Nanobody designs against a DUF3253 domain-containing protein

The starting design was a nanobody (VHH) whose CDR loops lay against a mostly helical face of a DUF3253 domain-containing protein from Actinomycetes. All structures and binding effects described here were computed, not measured.

Target sequence: MRRGADGIPEPLRRELEAELTAARRSAAAPSAPSAPDMAGARIEDAQLALGHRHHPGDLGARLAATMRALLRHRKPESTICPSDAARVVGGESWRDLMHPAREVAADLAGSGVITVRQHGTDVDISEAVGPIRLARGPNW

Starting nanobody, numbered sequentially along the chain: QVQLQESGGGLVQAGGSLRLSCVASGRISSRFTMVWFRQAPGKERKFVAAIYLKNTYYAESVKGRFTISRDNAKNTVHLQMNSLKPEDTAVYYCHSRARYTPLEYWGKGTQVTVSS

Here is the predicted structure of the unmutated complex.
């Protein structure tokens, strides 16, 4: 898997850069005046994921931002693996971030921002055994 | 769409006890941080206690006297308040916050009045 100088795998970097570009384009659109700071939050997520903004000591915030940015970039019905976020944040050490990524997913699923799936079915992450997928949740 | 409803407030003499409850109308996982705040007239809301998963946290002014707990089966959080003092007089608010998101919910509050 090819990685840039920041350690992010190239396919995931391209997705996150596309998301940042789309977020900035959306924020500049003249027809979206009344949304609260949603455009700013979308930009901030992509920036955090790409490492453009630094929050020392809170890898969880970057993992969460990465999960949201990737899901936002992909089609609404699409899923990601927790390892996608771990690979963005952890570079070559991404395996060390798999447990943190699963805990972040559990927090996001607990609030309904995402849902956890196995074999295409929503599951309770605390009861899930084996590989999981993350999707947009009911409070997305 | 979570709505929080506090109950259990009232008038009590100093040294007495009250038990506050906060019932959530929607599903709330143990991964929401549930918080009690209080606000005396003309003052800012102040943190009282919080619970996240099995961890509990207390303001120094209530440590040893107040106990926060959660009943997952009933979607309810409790604040047991013992050894009440007149300075505990306030409106007590239940607050719910999810990590890594801006999602938060507030109750309407319940009045606690501690008389001398």
């Amino acid at each position: 898997m090819r990685r840039g100088a920041d350690g992010i795998p190239e396919p995931l970097r391209r997705e996150l850069e596309a998301e940042l570009t789309a977020a900035r384009r959306s924020a500049a659109a003249p027809s979206a005046p009344s949304a609260p700071d949603m455009a700013g939050a979308r930009i901030e997520d992509a920036q955090l994921a790409l490492g453009h903004r630094h929050h020392p000591g809170d890898l969880g915030a970057r993992l969460a931002a990465t999960m949201r940015a990737l899901l936002r970039h992909r089609k609404p019905e699409s899923t990601i693996c927790p390892s996608d976020a771990a690979r963005v944040v952890g570079g070559e050490s991404w395996r060390d971030l798999m447990h943190p990524a699963r805990e972040v997913a559990a927090d996001l699923a607990g609030s309904g921002v995402i849902t956890v799936r196995q074999h295409g079915t929503d599951v309770d992450i605390s009861e899930a055994v084996g590989p999981i997928r993350l999707a947009r949740g009911p409070n997305w | 769409q979570v709505q929080l409803q506090e109950s259990g407030g009232g008038l009590v003499q100093a040294g007495g006890s009250l038990r506050l409850s906060c019932v959530a109308s929607g599903r709330i996982s143990s991964r929401f941080t549930m918080v009690w705040f209080r606000q005396a007239p003309g003052k800012e809301r102040k943190f009282v206690a919080a619970i996240y998963l099995k961890n509990t946290y207390y303001a120094e002014s209530v440590k040893g006297r107040f106990t926060i707990s959660r009943d997952n089966a009933k979607n309810t959080v409790h604040l047991q308040m013992n050894s009440l003092k007149p300075e505990d007089t306030a409106v007590y608010y239940c607050h719910s916050r999810a990590r890594y998101t801006p999602l938060e919910y507030w109750g309407k509050g319940t009045q606690v009045t501690v008389s001398s």

The nanobody's Arg31 (CDR1), Tyr52 (CDR2) and Arg99 (CDR3) converged on target Asp107, and its Tyr100 rested on the target's helices. Binder Ser29 and Phe32 lay against target Gly110, while binder Thr101 touched target Val113 in a loop. Every replacement below was made in the nanobody and judged against the parent sequence, the best design up to that point.

Design 1. Changing tyrosine 52 to asparagine was predicted to be strongly deleterious. Tyr52 had hydrogen-bonded to target Asp107, and the variant could not be placed reliably. Asparagine can donate hydrogen bonds too, but was probably too short here.

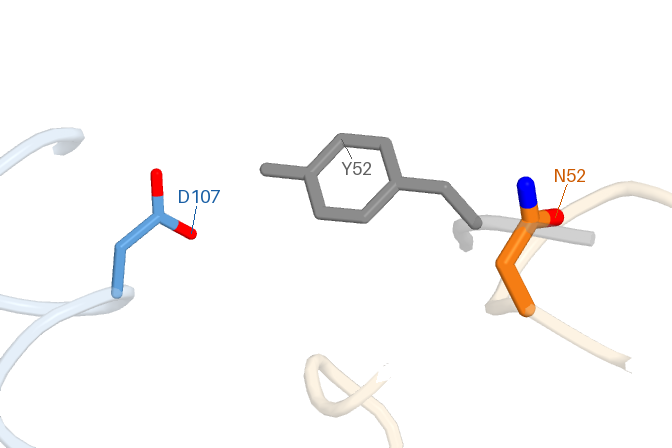
Tyrosine 52 to asparagine near target Asp107, with the old side chain gray, the new one orange and target residues blue. Throughout, dashed lines are the polar contacts of just the one model drawn; a bond that most other predictions lack is treated as absent in the text.

Design 2. With tyrosine 100 to arginine and leucine 103 to phenylalanine, both in CDR3, computed binding went down sharply. Tyr100 had covered target Gly60, Ala61, Ala64, Val104 and Asp107, its backbone hydrogen-bonding to Arg68, whereas Leu103 only grazed the target. No dependable binding mode remained. A charge may suit that largely nonpolar patch poorly, though the replacements were not separated.

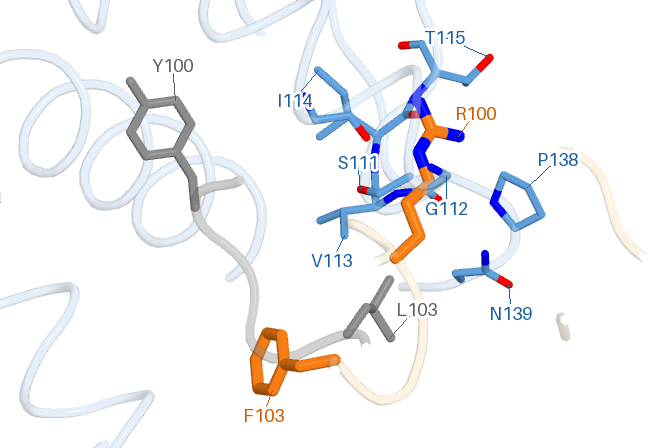
Tyrosine 100 to arginine and leucine 103 to phenylalanine, overlaid on the parent's pose near target Leu108, Ser111 and Val113.

Design 3. Replacing arginine 99 with leucine was expected to reduce affinity greatly. Arg99 had both pressed against target Asp107 and formed a salt bridge with it. Leucine cannot pair with a carboxylate, which plausibly explains why the modelled complex became uncertain.

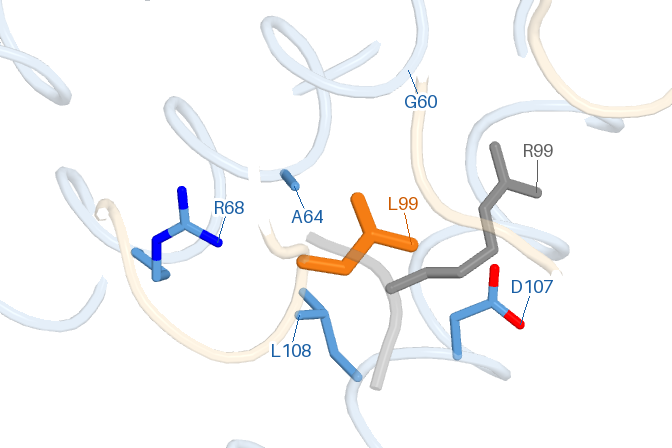
Arginine 99 to leucine near target Arg68, Asp107 and Leu108.

Design 4. The combination of arginine 99 to isoleucine and tyrosine 100 to tryptophan was predicted to bind much worse. It removed a charge partner of target Asp107 and enlarged the ring over the helices, leaving no credible placement. Either change could have been responsible.

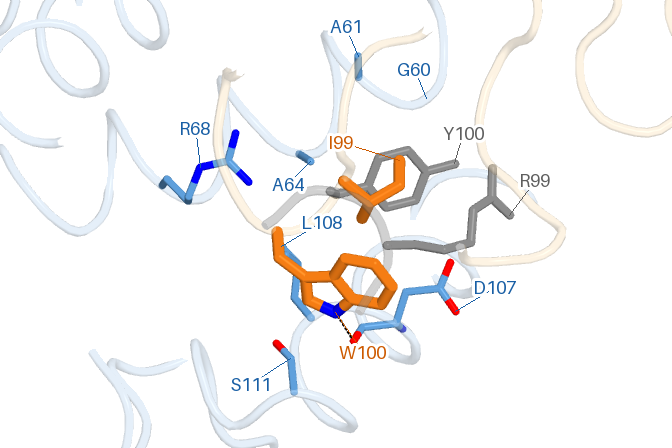
Arginine 99 to isoleucine and tyrosine 100 to tryptophan near target Ala64, Arg68 and Asp107.

Design 5. Serine 29 to threonine and phenylalanine 32 to isoleucine, both in CDR1, were together predicted to boost binding. Where Ser29 had simply touched target Gly110, Thr29 hydrogen-bonded to its backbone. Ile32 kept the phenylalanine's contact with target Ser111 but not with Gly110. This became the parent sequence, with the credit as yet unassigned.

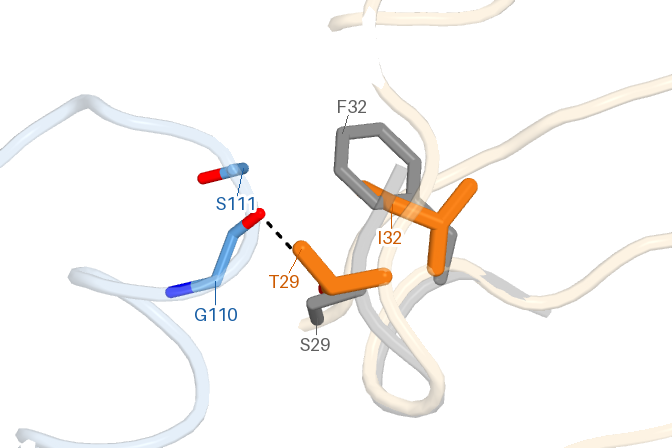
Serine 29 to threonine and phenylalanine 32 to isoleucine beside target Gly110 and Ser111.

Design 6. Returning isoleucine 32 to phenylalanine was predicted to diminish binding substantially. The ring again reached target Gly110 as well as Ser111, so broader contact did not explain the result. A smaller, branched side chain may have fitted this spot more comfortably, and Ile32 stayed.

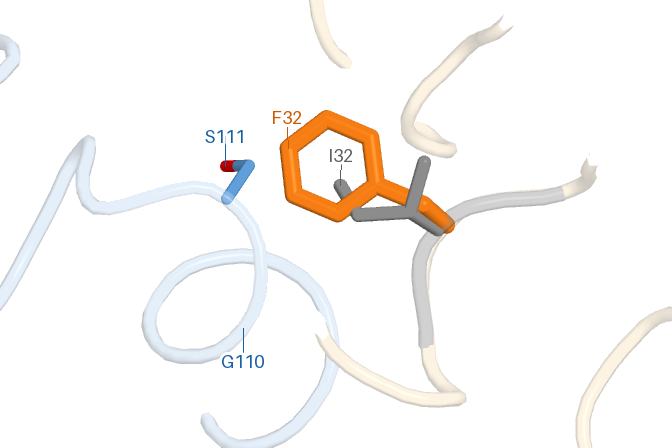
Isoleucine 32 to phenylalanine beside target Gly110 and Ser111.

Design 7. Arginine 31 to lysine, made with isoleucine 32 to histidine, was expected to reduce affinity severely. Arg31 had formed salt bridges with target Glu103 and Asp107 and leaned on Ala106; the variant's position was unresolved. Lysine may span those acids less well than arginine's broad guanidinium group, but the polar histidine facing target Ser111 could also have been the cause.

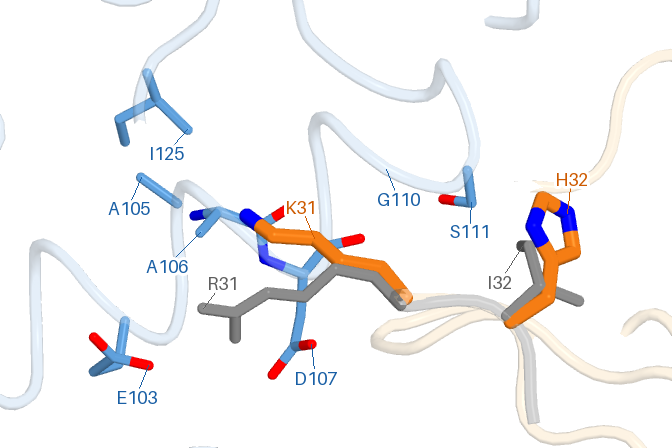
Arginine 31 to lysine and isoleucine 32 to histidine, overlaid on the parent's pose near target Glu103, Asp107 and Ser111.

Design 8. For alanine 98 to glycine with arginine 99 to lysine, computed binding went far down. Ala98 had only brushed target Ser111, and lysine preserved the charge facing Asp107, yet no trustworthy complex emerged. Arginine's geometry may have mattered, or glycine may have loosened CDR3.

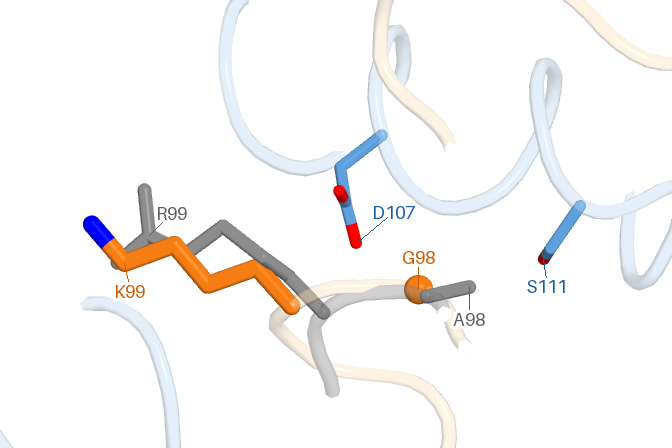
Alanine 98 to glycine and arginine 99 to lysine near target Asp107 and Ser111.

Design 9. On its own, tyrosine 100 to histidine was predicted to be highly deleterious. The model no longer settled on a binding mode. The smaller, more polar ring probably covered target Ala61, Ala64 and Val104 less well.

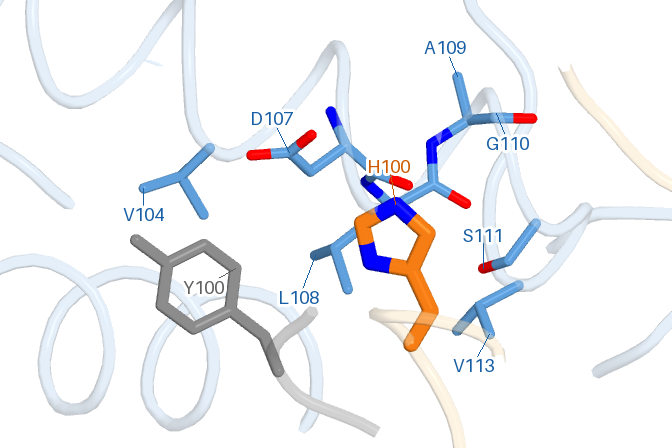
Tyrosine 100 to histidine, overlaid on the parent's pose near target Val104, Asp107 and Leu108.

Design 10. Arginine 99 to tyrosine plus tyrosine 100 to leucine was predicted to diminish binding markedly. The placement was again unreliable. Moving the ring along CDR3 gave up both the charge facing target Asp107 and the flat surface over the helices, and either loss may have sufficed.

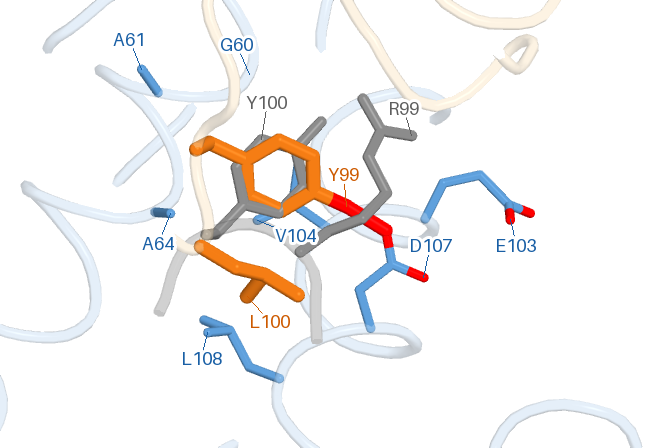
Arginine 99 to tyrosine and tyrosine 100 to leucine near target Ala64, Val104 and Asp107.

Design 11. A design carrying arginine 31 to lysine and tyrosine 100 to isoleucine was predicted to bind far worse. It altered both the partner of target Glu103 and the ring over Ala64, and had no convincing orientation. Since Lys31 again came with another replacement, its own effect remained unknown.

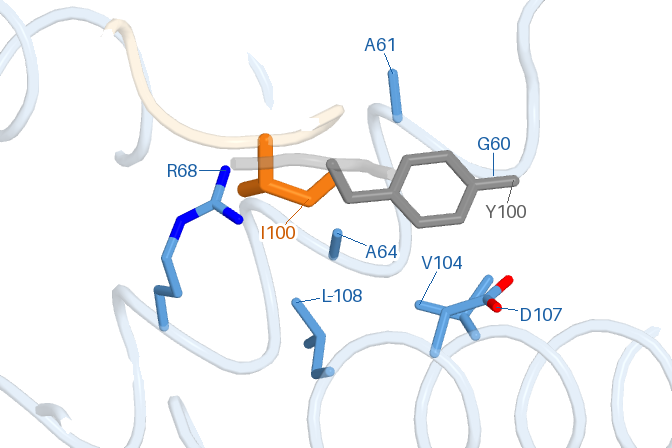
Tyrosine 100 to isoleucine, overlaid on the parent's pose near target Ala61, Ala64 and Val104.

Design 12. Reverting threonine 29 to serine was predicted to be beneficial. Ser29 gave up the hydrogen bond to target Gly110 but stayed against it. Meanwhile, binder Arg31 gained a hydrogen bond to the backbone of target Glu103, and binder Ile32 reached Gly110, suggesting that CDR1 sat better without the extra methyl group. This became the parent sequence. It differed from the start only by Ile32, which therefore appeared to account for the gain in design 5.

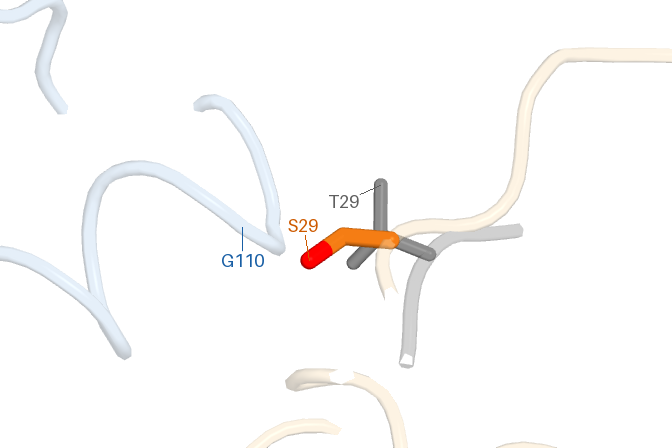
Threonine 29 to serine beside target Gly110.

Design 13. Exchanging tyrosine 52 for tryptophan was expected to reduce affinity considerably. Trp52 made no lasting contact in place of the hydrogen bond to target Asp107, and binder Thr101 lost touch with target Val113. Taken with design 1, this suggested that the site needed a hydroxyl at tyrosine's reach.

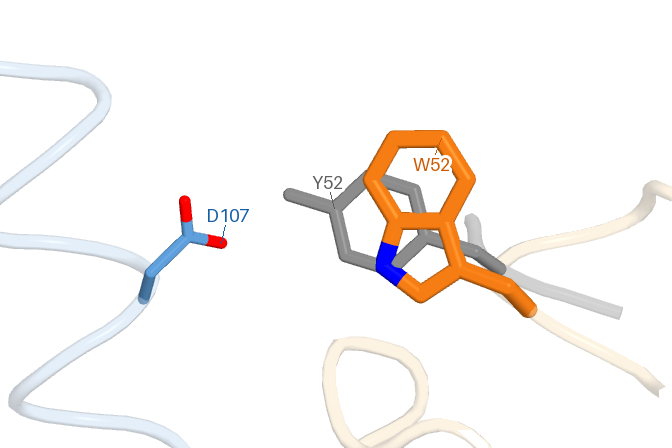
Tyrosine 52 to tryptophan near target Asp107.

Design 14. When tyrosine 100 to valine accompanied threonine 101 to leucine, computed binding went down steeply. The variant could not be positioned with any certainty. Valine was probably too small to cover the helical patch, though the larger leucine facing target Val113 may also have contributed.

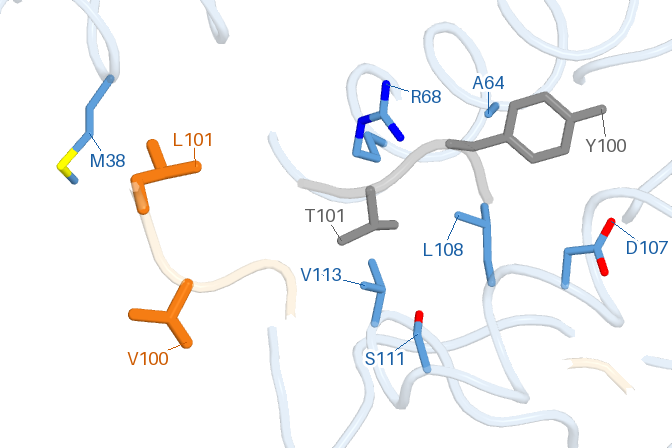
Tyrosine 100 to valine and threonine 101 to leucine, overlaid on the parent's pose near target Ala64, Asp107 and Val113.

Design 15. Serine 29 to alanine with tyrosine 100 to phenylalanine was predicted to be strongly deleterious. Yet Ala29 still touched target Gly110, and Phe100 kept the tyrosine's contacts, including the backbone hydrogen bond to target Arg68. Only binder Thr101's contact with target Val113 disappeared, which hardly explained so large a drop. Either missing hydroxyl may have mattered.

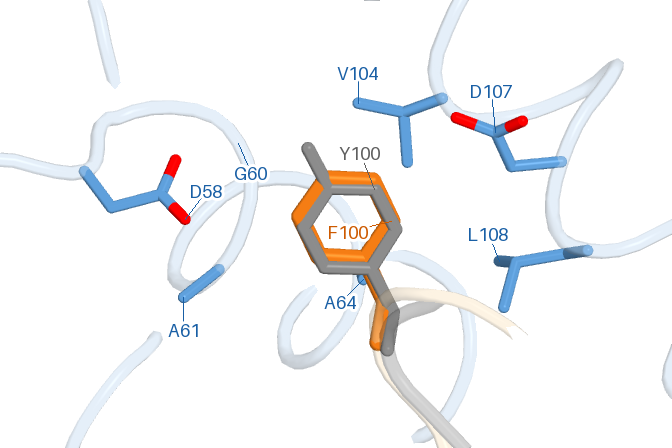
Tyrosine 100 to phenylalanine near target Asp58, Ala64, Val104 and Asp107.

Design 16. Threonine 33 to isoleucine in CDR1 and tyrosine 57 to lysine in CDR2 were jointly expected to enhance affinity. Neither position held a steady target contact before or after, so any benefit was presumably indirect, perhaps through loop shape. Both were carried into the new parent sequence.

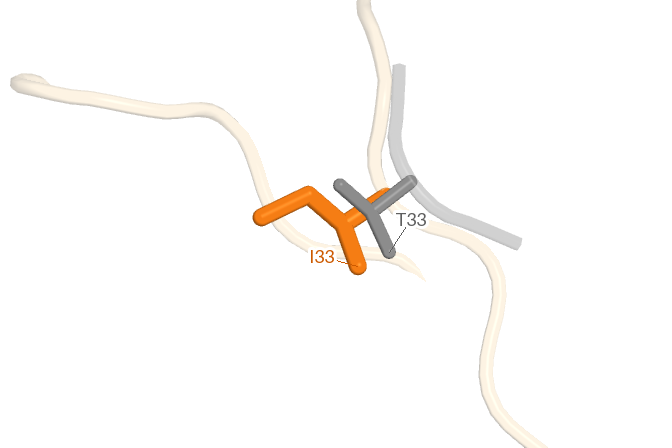
Threonine 33 to isoleucine, with no target residue close enough to be drawn.

Design 17. Substituting asparagine for tyrosine 100 was predicted to diminish binding greatly. No reliable complex was obtained. As with histidine, a smaller polar side chain seemed a poor match for the target's alanines and Val104.

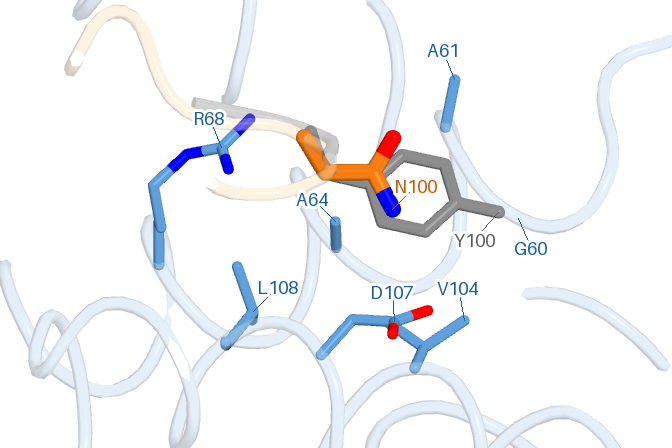
Tyrosine 100 to asparagine, overlaid on the parent's pose near target Ala61, Ala64 and Val104.

Design 16 was the best overall, with a confidently modelled interface, and was predicted to bind far better than the start. It retained phenylalanine 32 to isoleucine, threonine 33 to isoleucine and tyrosine 57 to lysine.

Final sequence: QVQLQESGGGLVQAGGSLRLSCVASGRISSRIIMVWFRQAPGKERKFVAAIYLKNTKYAESVKGRFTISRDNAKNTVHLQMNSLKPEDTAVYYCHSRARYTPLEYWGKGTQVTVSS

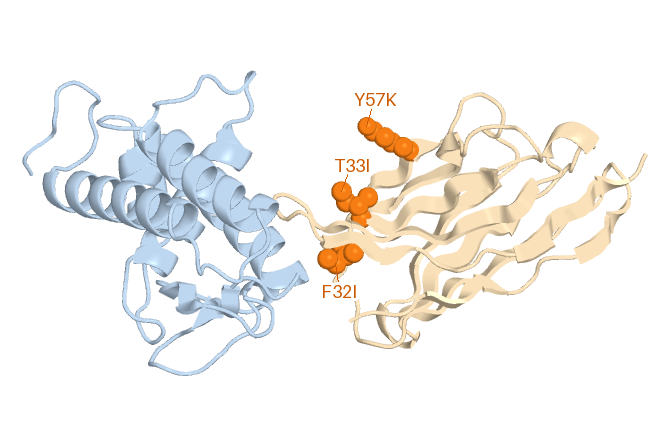
The final complex, with the target pale blue, the nanobody pale orange and side chains differing from the start as orange spheres.

The predictions favored a binder that surrounds target Asp107 with Arg31, Arg99 and the hydroxyl of Tyr52, with Arg31 also engaging target Glu103. They favored tyrosine at binder position 100 over the patch of target Gly60, Ala61, Ala64 and Val104, with Thr101 beside target Val113. Against target Gly110 and Ser111, they preferred serine to threonine at position 29 and isoleucine to phenylalanine at 32. Ile33 and Lys57 were favored as a pair, without direct contact.

The predictions argued against removing the charge at 99, changing Tyr52 to a shorter or bulkier side chain, or putting a smaller polar residue at 100. Even lysine for either arginine and phenylalanine for Tyr100 appeared only in designs predicted to bind much worse, although each was accompanied by another replacement.